# Substitutions in a Nanobody Against a Multi-Ubiquitin Domain Protein

The target is a multi-ubiquitin domain-containing protein from Micrococcales, or possibly one domain of it. Its site spans loops, a strand and a helix, and mixes polar and nonpolar side chains.

Target sequence: MADQQTTTNDEFQTTDRGRPNGNVIQIFVNARPHLVDDKEVSYEQVVEFAFPGQAPGADTEYIVTYTRAQHGNESGSLTPTGRIRVKKGTSFAVQITTRS

Starting nanobody sequence: QVQLQESGGGLVQAGGSLRLSCTTSGFSSSIYAISWFRQAPGEEREFVGAIFIRVDGTAYADSVKGRFTISRDNAKNTFYLQMNSLKTEDTAVYYCAAIDSKYRYVFEPSSYDYWGQGTQVTVSS

The predicted pose of the binder on its target:
Amino acid sequence: MADQQTTTNDEFQTTDRGRPNGNVIQIFVNARPHLVDDKEVSYEQVVEFAFPGQAPGADTEYIVTYTRAQHGNESGSLTPTGRIRVKKGTSFAVQITTRS
Amino acid sequence: QVQLQESGGGLVQAGGSLRLSCTTSGFSSSIYAISWFRQAPGEEREFVGAIFIRVDGTAYADSVKGRFTISRDNAKNTFYLQMNSLKTEDTAVYYCAAIDSKYRYVFEPSSYDYWGQGTQVTVSS
């Protein structure tokens, strides 16, 4: 087993050439870092980050939750049509479930 | 159809600097990011950094943080990787690549459909 940093998420140095419109934002999906160029992210984008290229089958559902969203470090759930505004460090958890 | 060509590779002493170019043709507004990857012998391709086209924002791997800078010359459809304070560990073939979707994981080479041929950078001690 390779050595593992236990609580450290990988962090990438981001810049927008020092401009206040800092539009490249590092977020986390299932503890993996991702970069987005818009503060507003969608359910579809987050699910694709979590499980790339996996078309959902009739039996597949995704549960998407977030923490540290832009305003007030908001936490909650994201519905399939939902969008949420993110900031550096916003974290998503995506679980696959199957209908039984 | 996007085509990419790297140039500017060569031999440089440790501590030196080198600027790579990635010249694009067929470039369109549908391109989401231009990224640099590198591959040392016996290793997998490693993400170096990216520039996000809509906002000209950049991101860099920890291993090159503070030493490498990506920039863009819109007049020539050319992207640059400025490499300063080079180390022998930076020796690799450097590739530029393009991704056309915000839905893909930008750090993984398999997410990229458009690649240059690579340019060799060799850093001697």

Every structure and binding outcome here comes from prediction, not experiment. Residues are numbered sequentially along each chain, not by an antibody scheme. Each design is made from, and compared with, the best so far, called the parent.

## Design 1: K102S and E108D

In the binder's CDR3, the K102 backbone hydrogen-bonds to target Q45, while E108 has no lasting contact. What K102S and E108D do to predicted binding is weaken it sharply. No reliable pose emerges to show which substitution is responsible, and both are dropped.

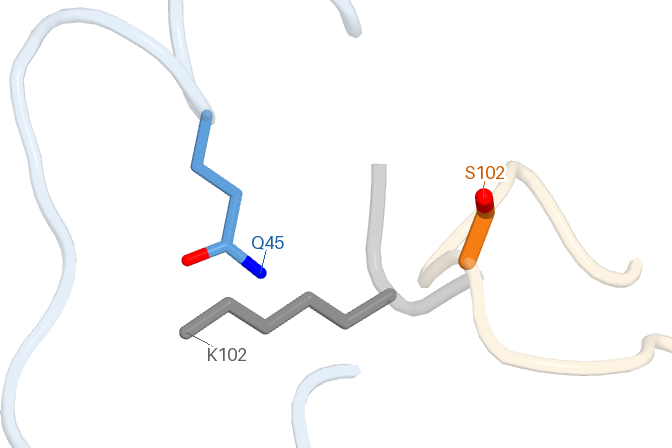
K102S overlaid on the parent's pose near Q45, with the old side chain gray, the new orange and target residues blue. Each close-up shows one of several predicted models, with close polar atoms joined by dashes; only those that persist from model to model count as bonds in the text.

## Design 2: Y32F and V55Y

Y32 in CDR1 rests against target D37 and hydrogen-bonds to its backbone; V55 in CDR2 touches target N23. The predicted effect of Y32F with V55Y on binding is strongly unfavorable. The binder cannot be placed confidently, perhaps because one substitution removes a hydroxyl or the other adds bulk.

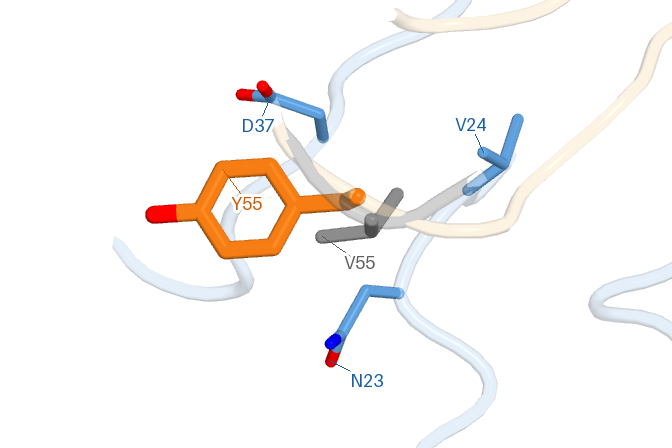
V55Y overlaid on the parent's pose, with target N23, V24 and D37.

## Design 3: F52Y and R104G

F52 in CDR2 lies against target V24, L35 and D37, and R104 in CDR3 grazes target F49. The outcome of F52Y with R104G is a large loss of predicted binding. The pose is unresolved. A buried hydroxyl or a more flexible loop could be responsible.

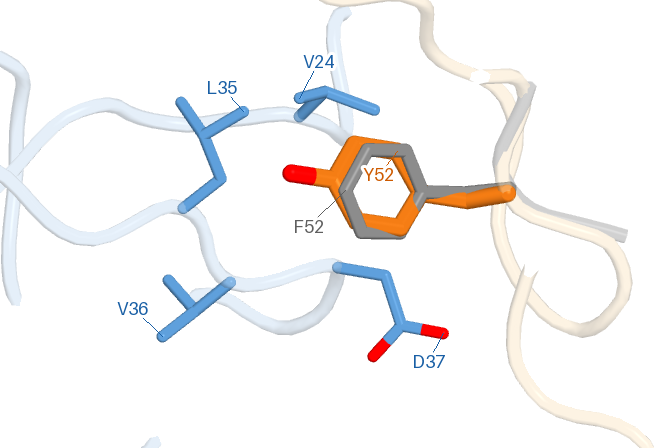
F52Y overlaid on the parent's pose, with target V24, L35 and D37.

## Design 4: F107L

F107 in CDR3 contacts target F12 and L35. With F107L in place, the binder is predicted to bind more tightly. Leucine meets target P33 and L35 in a shifted pose. Binder Y32 gains a hydrogen bond to target D37, and Y105 gains one to the P33 backbone, while binder D56 and T58 lose polar links to target R17 and T15. The smaller side chain may seat better against the strand. This design becomes the parent.

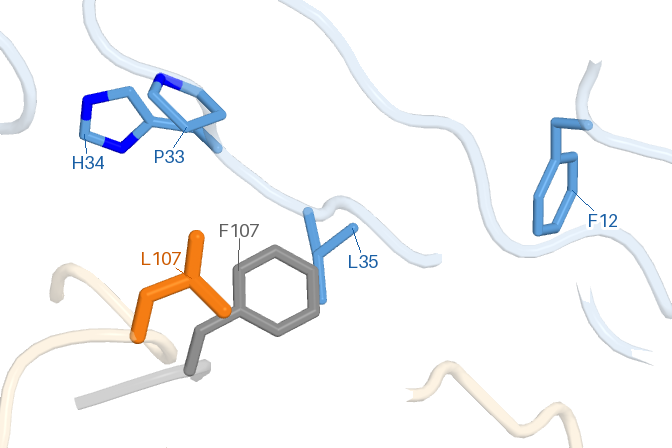
F107L with target F12, P33, H34 and L35.

## Design 5: R54P

R54 in CDR2 forms salt bridges with target D37 and D38 and hydrogen-bonds to the D37 backbone. R54P is predicted to weaken binding greatly. No dependable pose remains, probably because proline offers neither a positive charge nor a hydrogen-bond donor, and also constrains the loop.

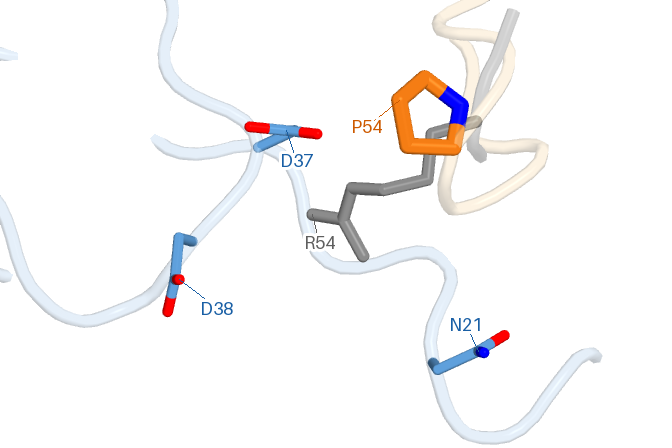
R54P with target N21, D37 and D38.

## Design 6: S28T and S111G

Neither S28 in CDR1 nor S111 in CDR3 touches the target consistently. The computed effect of S28T with S111G on binding is favorable. The new residues also lack steady contacts, while binder Y32 loses its bond to the target D37 backbone and binder A59 loosens from target L35. The contacts do not explain the gain. Both substitutions are carried forward.

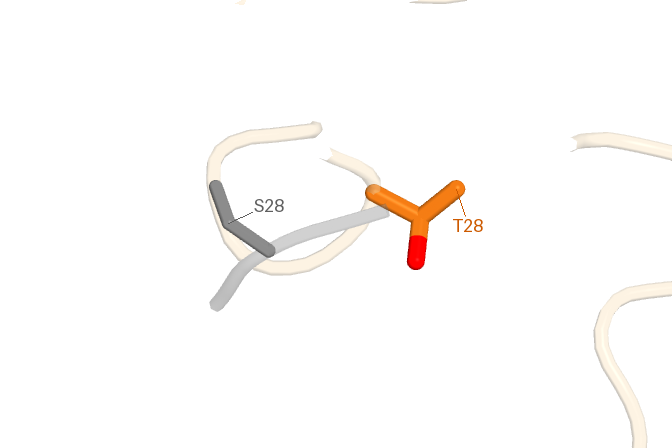
S28T, with no target residue close enough to draw.

## Design 7: F52W and A59I

In CDR2, F52 covers target V24, L35 and D37, and A59 just reaches V24 and L35. The outcome of F52W with A59I is a steep loss of predicted binding. No convincing pose is found; two enlarged side chains may crowd the same patch.

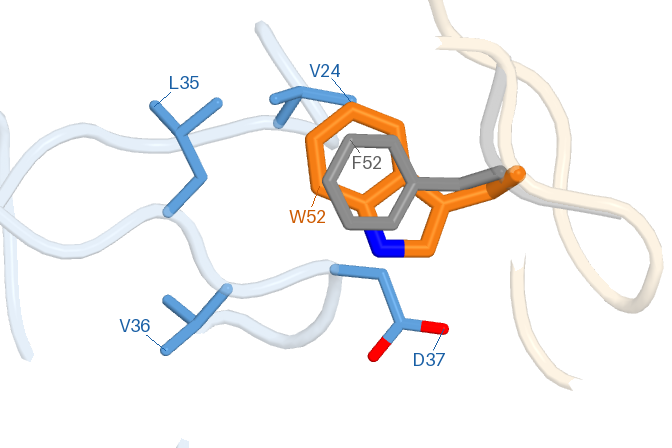
F52W overlaid on the parent's pose, with target V24, L35 and D37.

## Design 8: L107F

L107 in CDR3 sits against target P33 and L35. Once L107F restores phenylalanine, the binder is expected to bind far more loosely. The ring reaches the same residues, but the pose moves. Together with design 4, this suggests that shape matters more here than extra nonpolar surface.

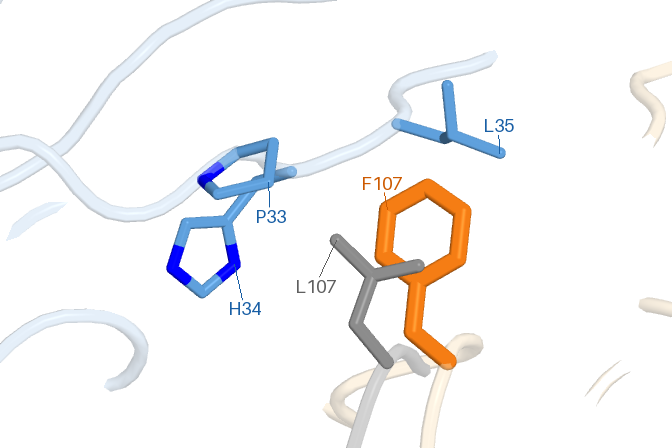
L107F with target P33, H34 and L35.

## Design 9: E108L

E108 in CDR3 now brushes target R32. What E108L does to predicted binding is leave it about as it is. Leucine touches target Q5 instead, which suggests that the negative charge contributes little. The parent is retained.

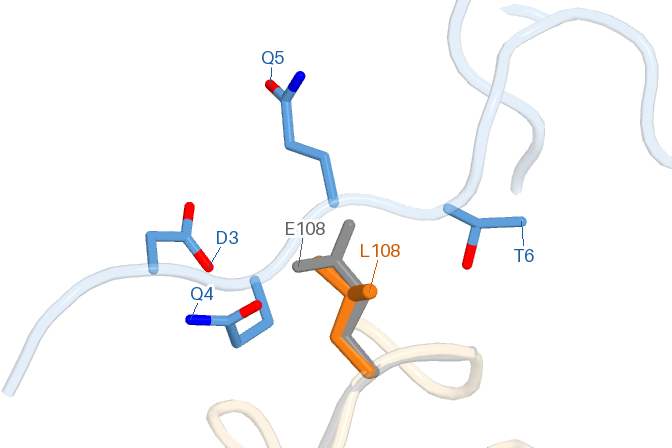
E108L with target D3, Q4, Q5 and T6, the parent overlaid on the new pose.

## Design 10: R54E

R54E reverses the charge of the CDR2 residue paired with target D37 and D38. Its predicted effect on binding is strongly unfavorable. Glutamate lies close to the similarly charged D37. Repulsion and the lost salt bridges probably outweigh a new contact between binder V55 and D37.

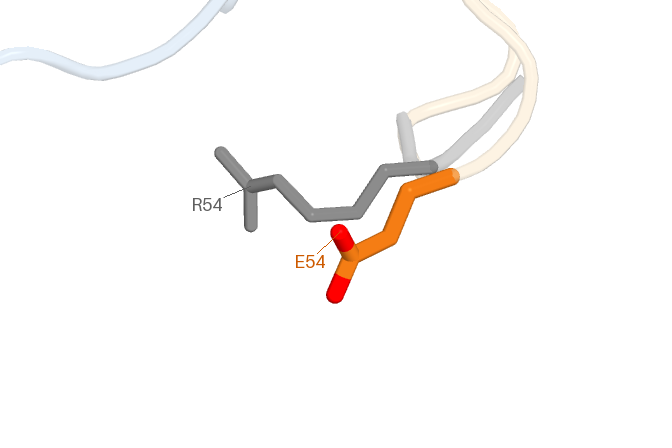
R54E, the parent overlaid on the new pose, with no target residue drawn.

## Design 11: Y105H

Y105 in CDR3 leans on target R32 and H34. The outcome of Y105H is a large loss of computed binding. In a shifted pose, histidine meets target F49 and P52 and hydrogen-bonds to the E48 backbone. Binder K102 loses its bond to target Q45, and Y103 leaves E44 and Q45, so a poorer hold on the helix is the likely cost.

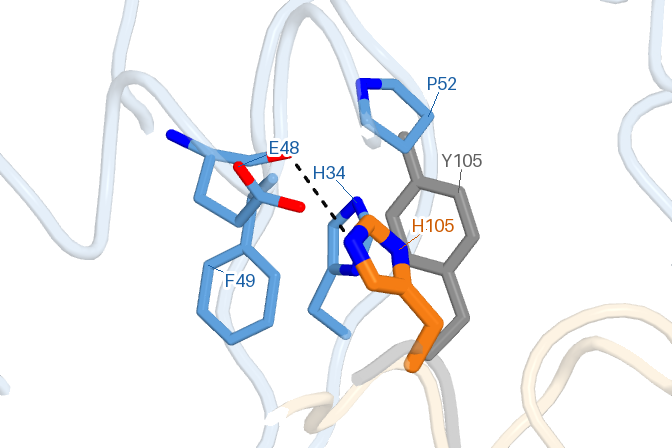
Y105H with target H34, E48, F49 and P52, the parent overlaid on the new pose.

## Design 12: R104W

R104 in CDR3 only skims target F49. With R104W in place, the binder is predicted to bind much more loosely. It has no well-defined pose. So light a contact does not explain this, although tryptophan might disturb the loop's shape.

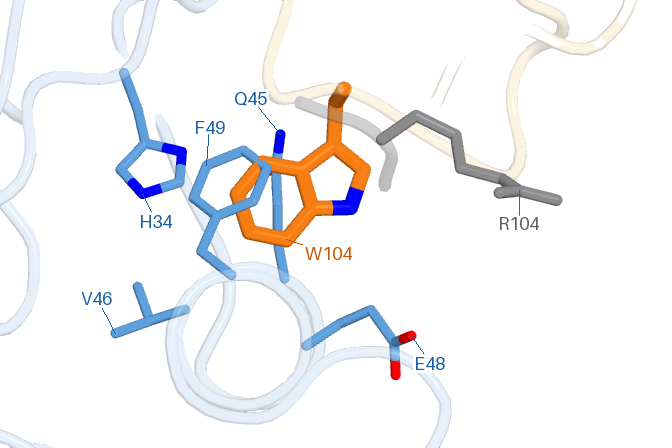
R104W overlaid on the parent's pose, with target H34, Q45, E48 and F49.

## Design 13: R54K and V55H

In CDR2, R54 pairs with target D37 and D38, and V55 touches target N23. Together, R54K and V55H weaken predicted binding. The pose shifts, lysine scarcely reaches the aspartates, and histidine contacts target N21. Charge alone may not replace arginine's reach and hydrogen-bonding geometry, though V55H could share the blame.

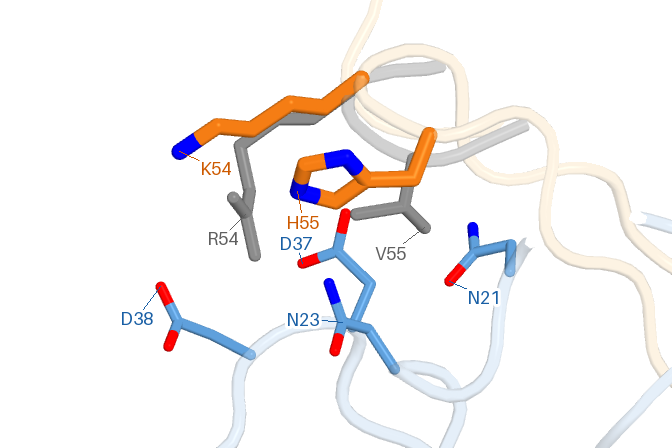
R54K and V55H with target N21, N23, D37 and D38, the parent overlaid on the new pose.

## Design 14: Y32N and Y103H

Y32 in CDR1 contacts and hydrogen-bonds to target D37; Y103 in CDR3 lies along target E44, Q45 and E48. The predicted effect of Y32N with Y103H on binding is strongly unfavorable. The binder's placement becomes uncertain, possibly because shorter side chains loosen two parts of the interface at once.

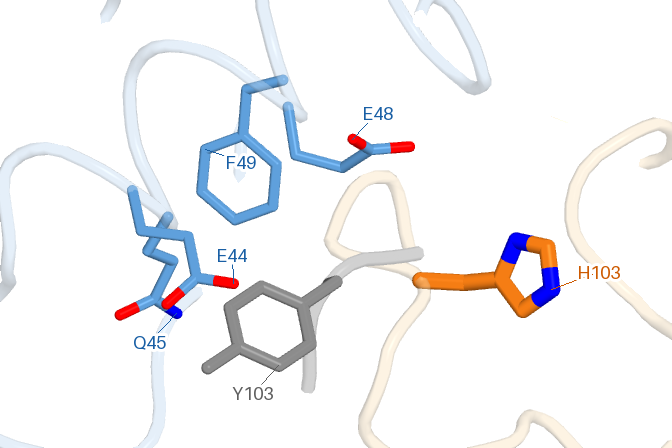
Y103H overlaid on the parent's pose, with target E44, Q45, E48 and F49.

## Design 15: T58Q

T58 in CDR2 makes marginal contact with target V24. The outcome of T58Q is a loss of predicted binding. Glutamine grazes target E11, F12, T15 and V24 in an altered pose. Its extra length may displace the binder without adding a firm interaction.

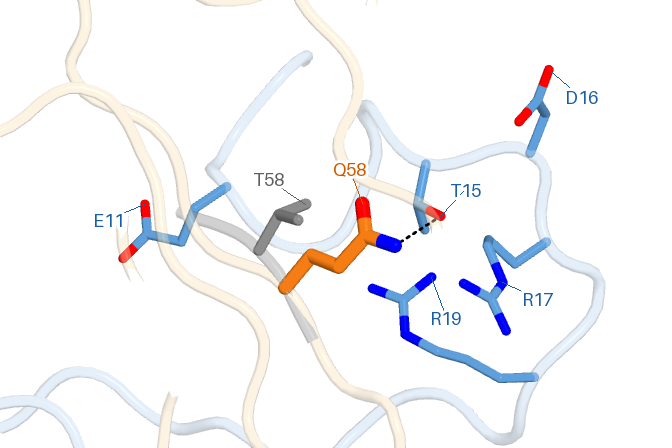
T58Q with target E11, T15, D16, R17 and R19.

## Design 16: Y103R

Y103 in CDR3 rests on E44, Q45 and E48 of the target helix. Once Y103R is made, the binder is expected to bind more loosely. Arginine finds no stable partner despite the two glutamates, so ring packing appears more useful here than opposite charge.

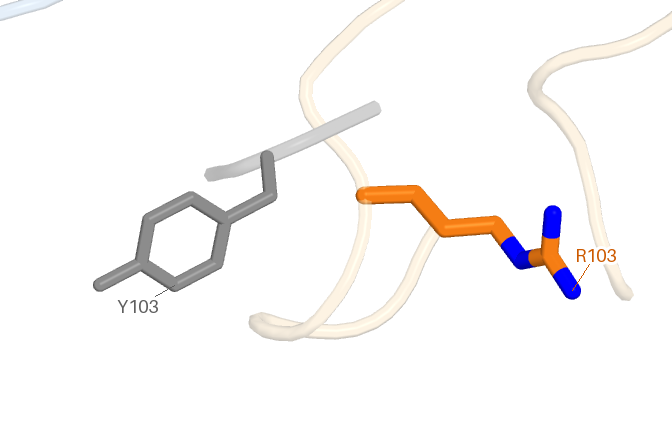
Y103R, the parent overlaid on the new pose, with no target residue drawn.

## Design 17: Y105L

The parent's Y105, in CDR3, contacts target R32 and H34. What Y105L does to predicted binding is strengthen it. Leucine settles against target F49 and P52, and binder L107 adds contact with target H34. Histidine also reaches F49 and P52 in design 11, but leucine probably suits this nonpolar patch better, and it preserves the neighboring helix contacts. This design becomes the parent.

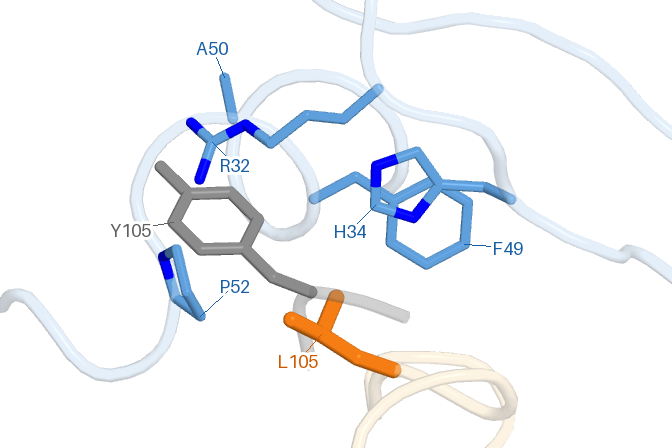
Y105L with target R32, H34, F49 and P52.

## Design 18: K102R and R104H

In CDR3, K102 touches target Q45 and bonds to it through its own backbone, while R104 brushes target F49. The computed effect of K102R with R104H on binding is strongly unfavorable. No trustworthy pose results, and the two contributions cannot be separated.

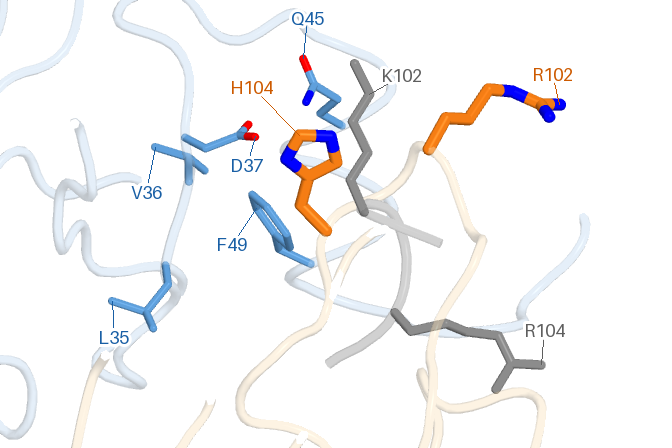
K102R and R104H with target L35, D37, Q45 and F49.

## Design 19: A59Y

A59 in CDR2 contacts target L35. The outcome of A59Y is no real change in predicted binding. Tyrosine covers target V24 and L35 and hydrogen-bonds to Q26. As the pose shifts, binder L105 gains target H34 and binder K65 loses target Q13. These changes may cancel, and the parent is retained.

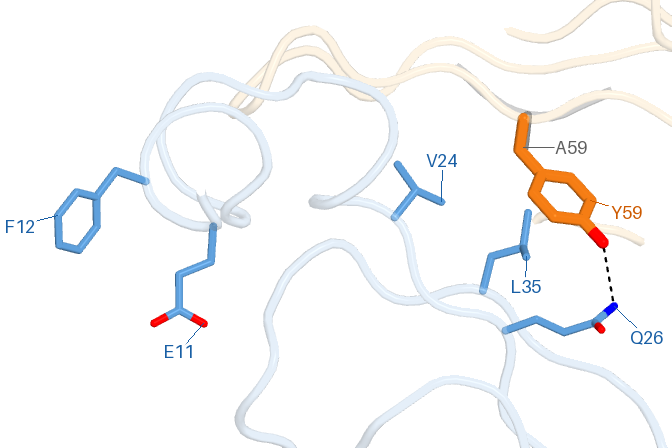
A59Y with target V24, Q26 and L35.

## What the Target Wants from a Binder

The best design overall is design 17, which carries S28T, Y105L, F107L and S111G. It is predicted to bind far better than the start, with a confidently modelled interface.

Final sequence: QVQLQESGGGLVQAGGSLRLSCTTSGFTSSIYAISWFRQAPGEEREFVGAIFIRVDGTAYADSVKGRFTISRDNAKNTFYLQMNSLKTEDTAVYYCAAIDSKYRLVLEPSGYDYWGQGTQVTVSS

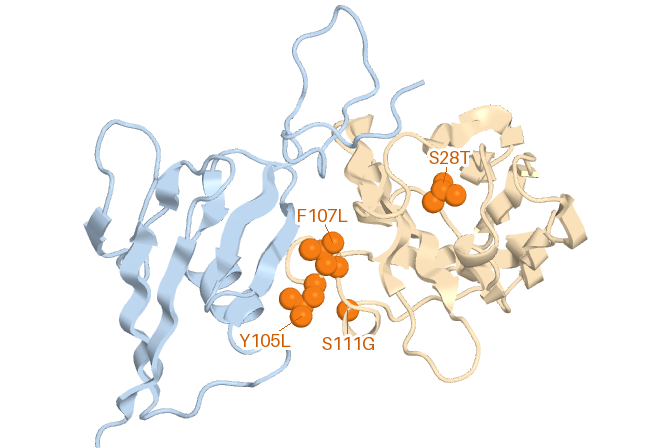
The final complex, with the target pale blue, the binder pale orange and side chains that differ from the start as orange spheres.

The predictions favor medium-sized aliphatic side chains at two CDR3 positions: L105 against target F49 and P52, and L107 along the strand at P33, H34 and L35. Beside them, they favor tyrosine at 103 on the target helix, with the K102 backbone bonded to target Q45. T28 and G111 help as a pair, for reasons the contacts leave open.

At the target's acidic D37 and D38, the preferred partner is arginine at 54. Binder Y32 adds hydrogen bonds to D37, and F52 covers target V24 and L35, although neither is varied alone. The framework residues Y60 and K65 extend the interface to target Q13.

The predictions disfavor proline or glutamate at 54, glutamine at 58, arginine at 103, histidine at 105 and phenylalanine at 107. Every design that replaces R104 also fares badly, so a residue with little contact is not necessarily free to change. A59Y and E108L are tolerated, but their new contacts bring no predicted gain in binding.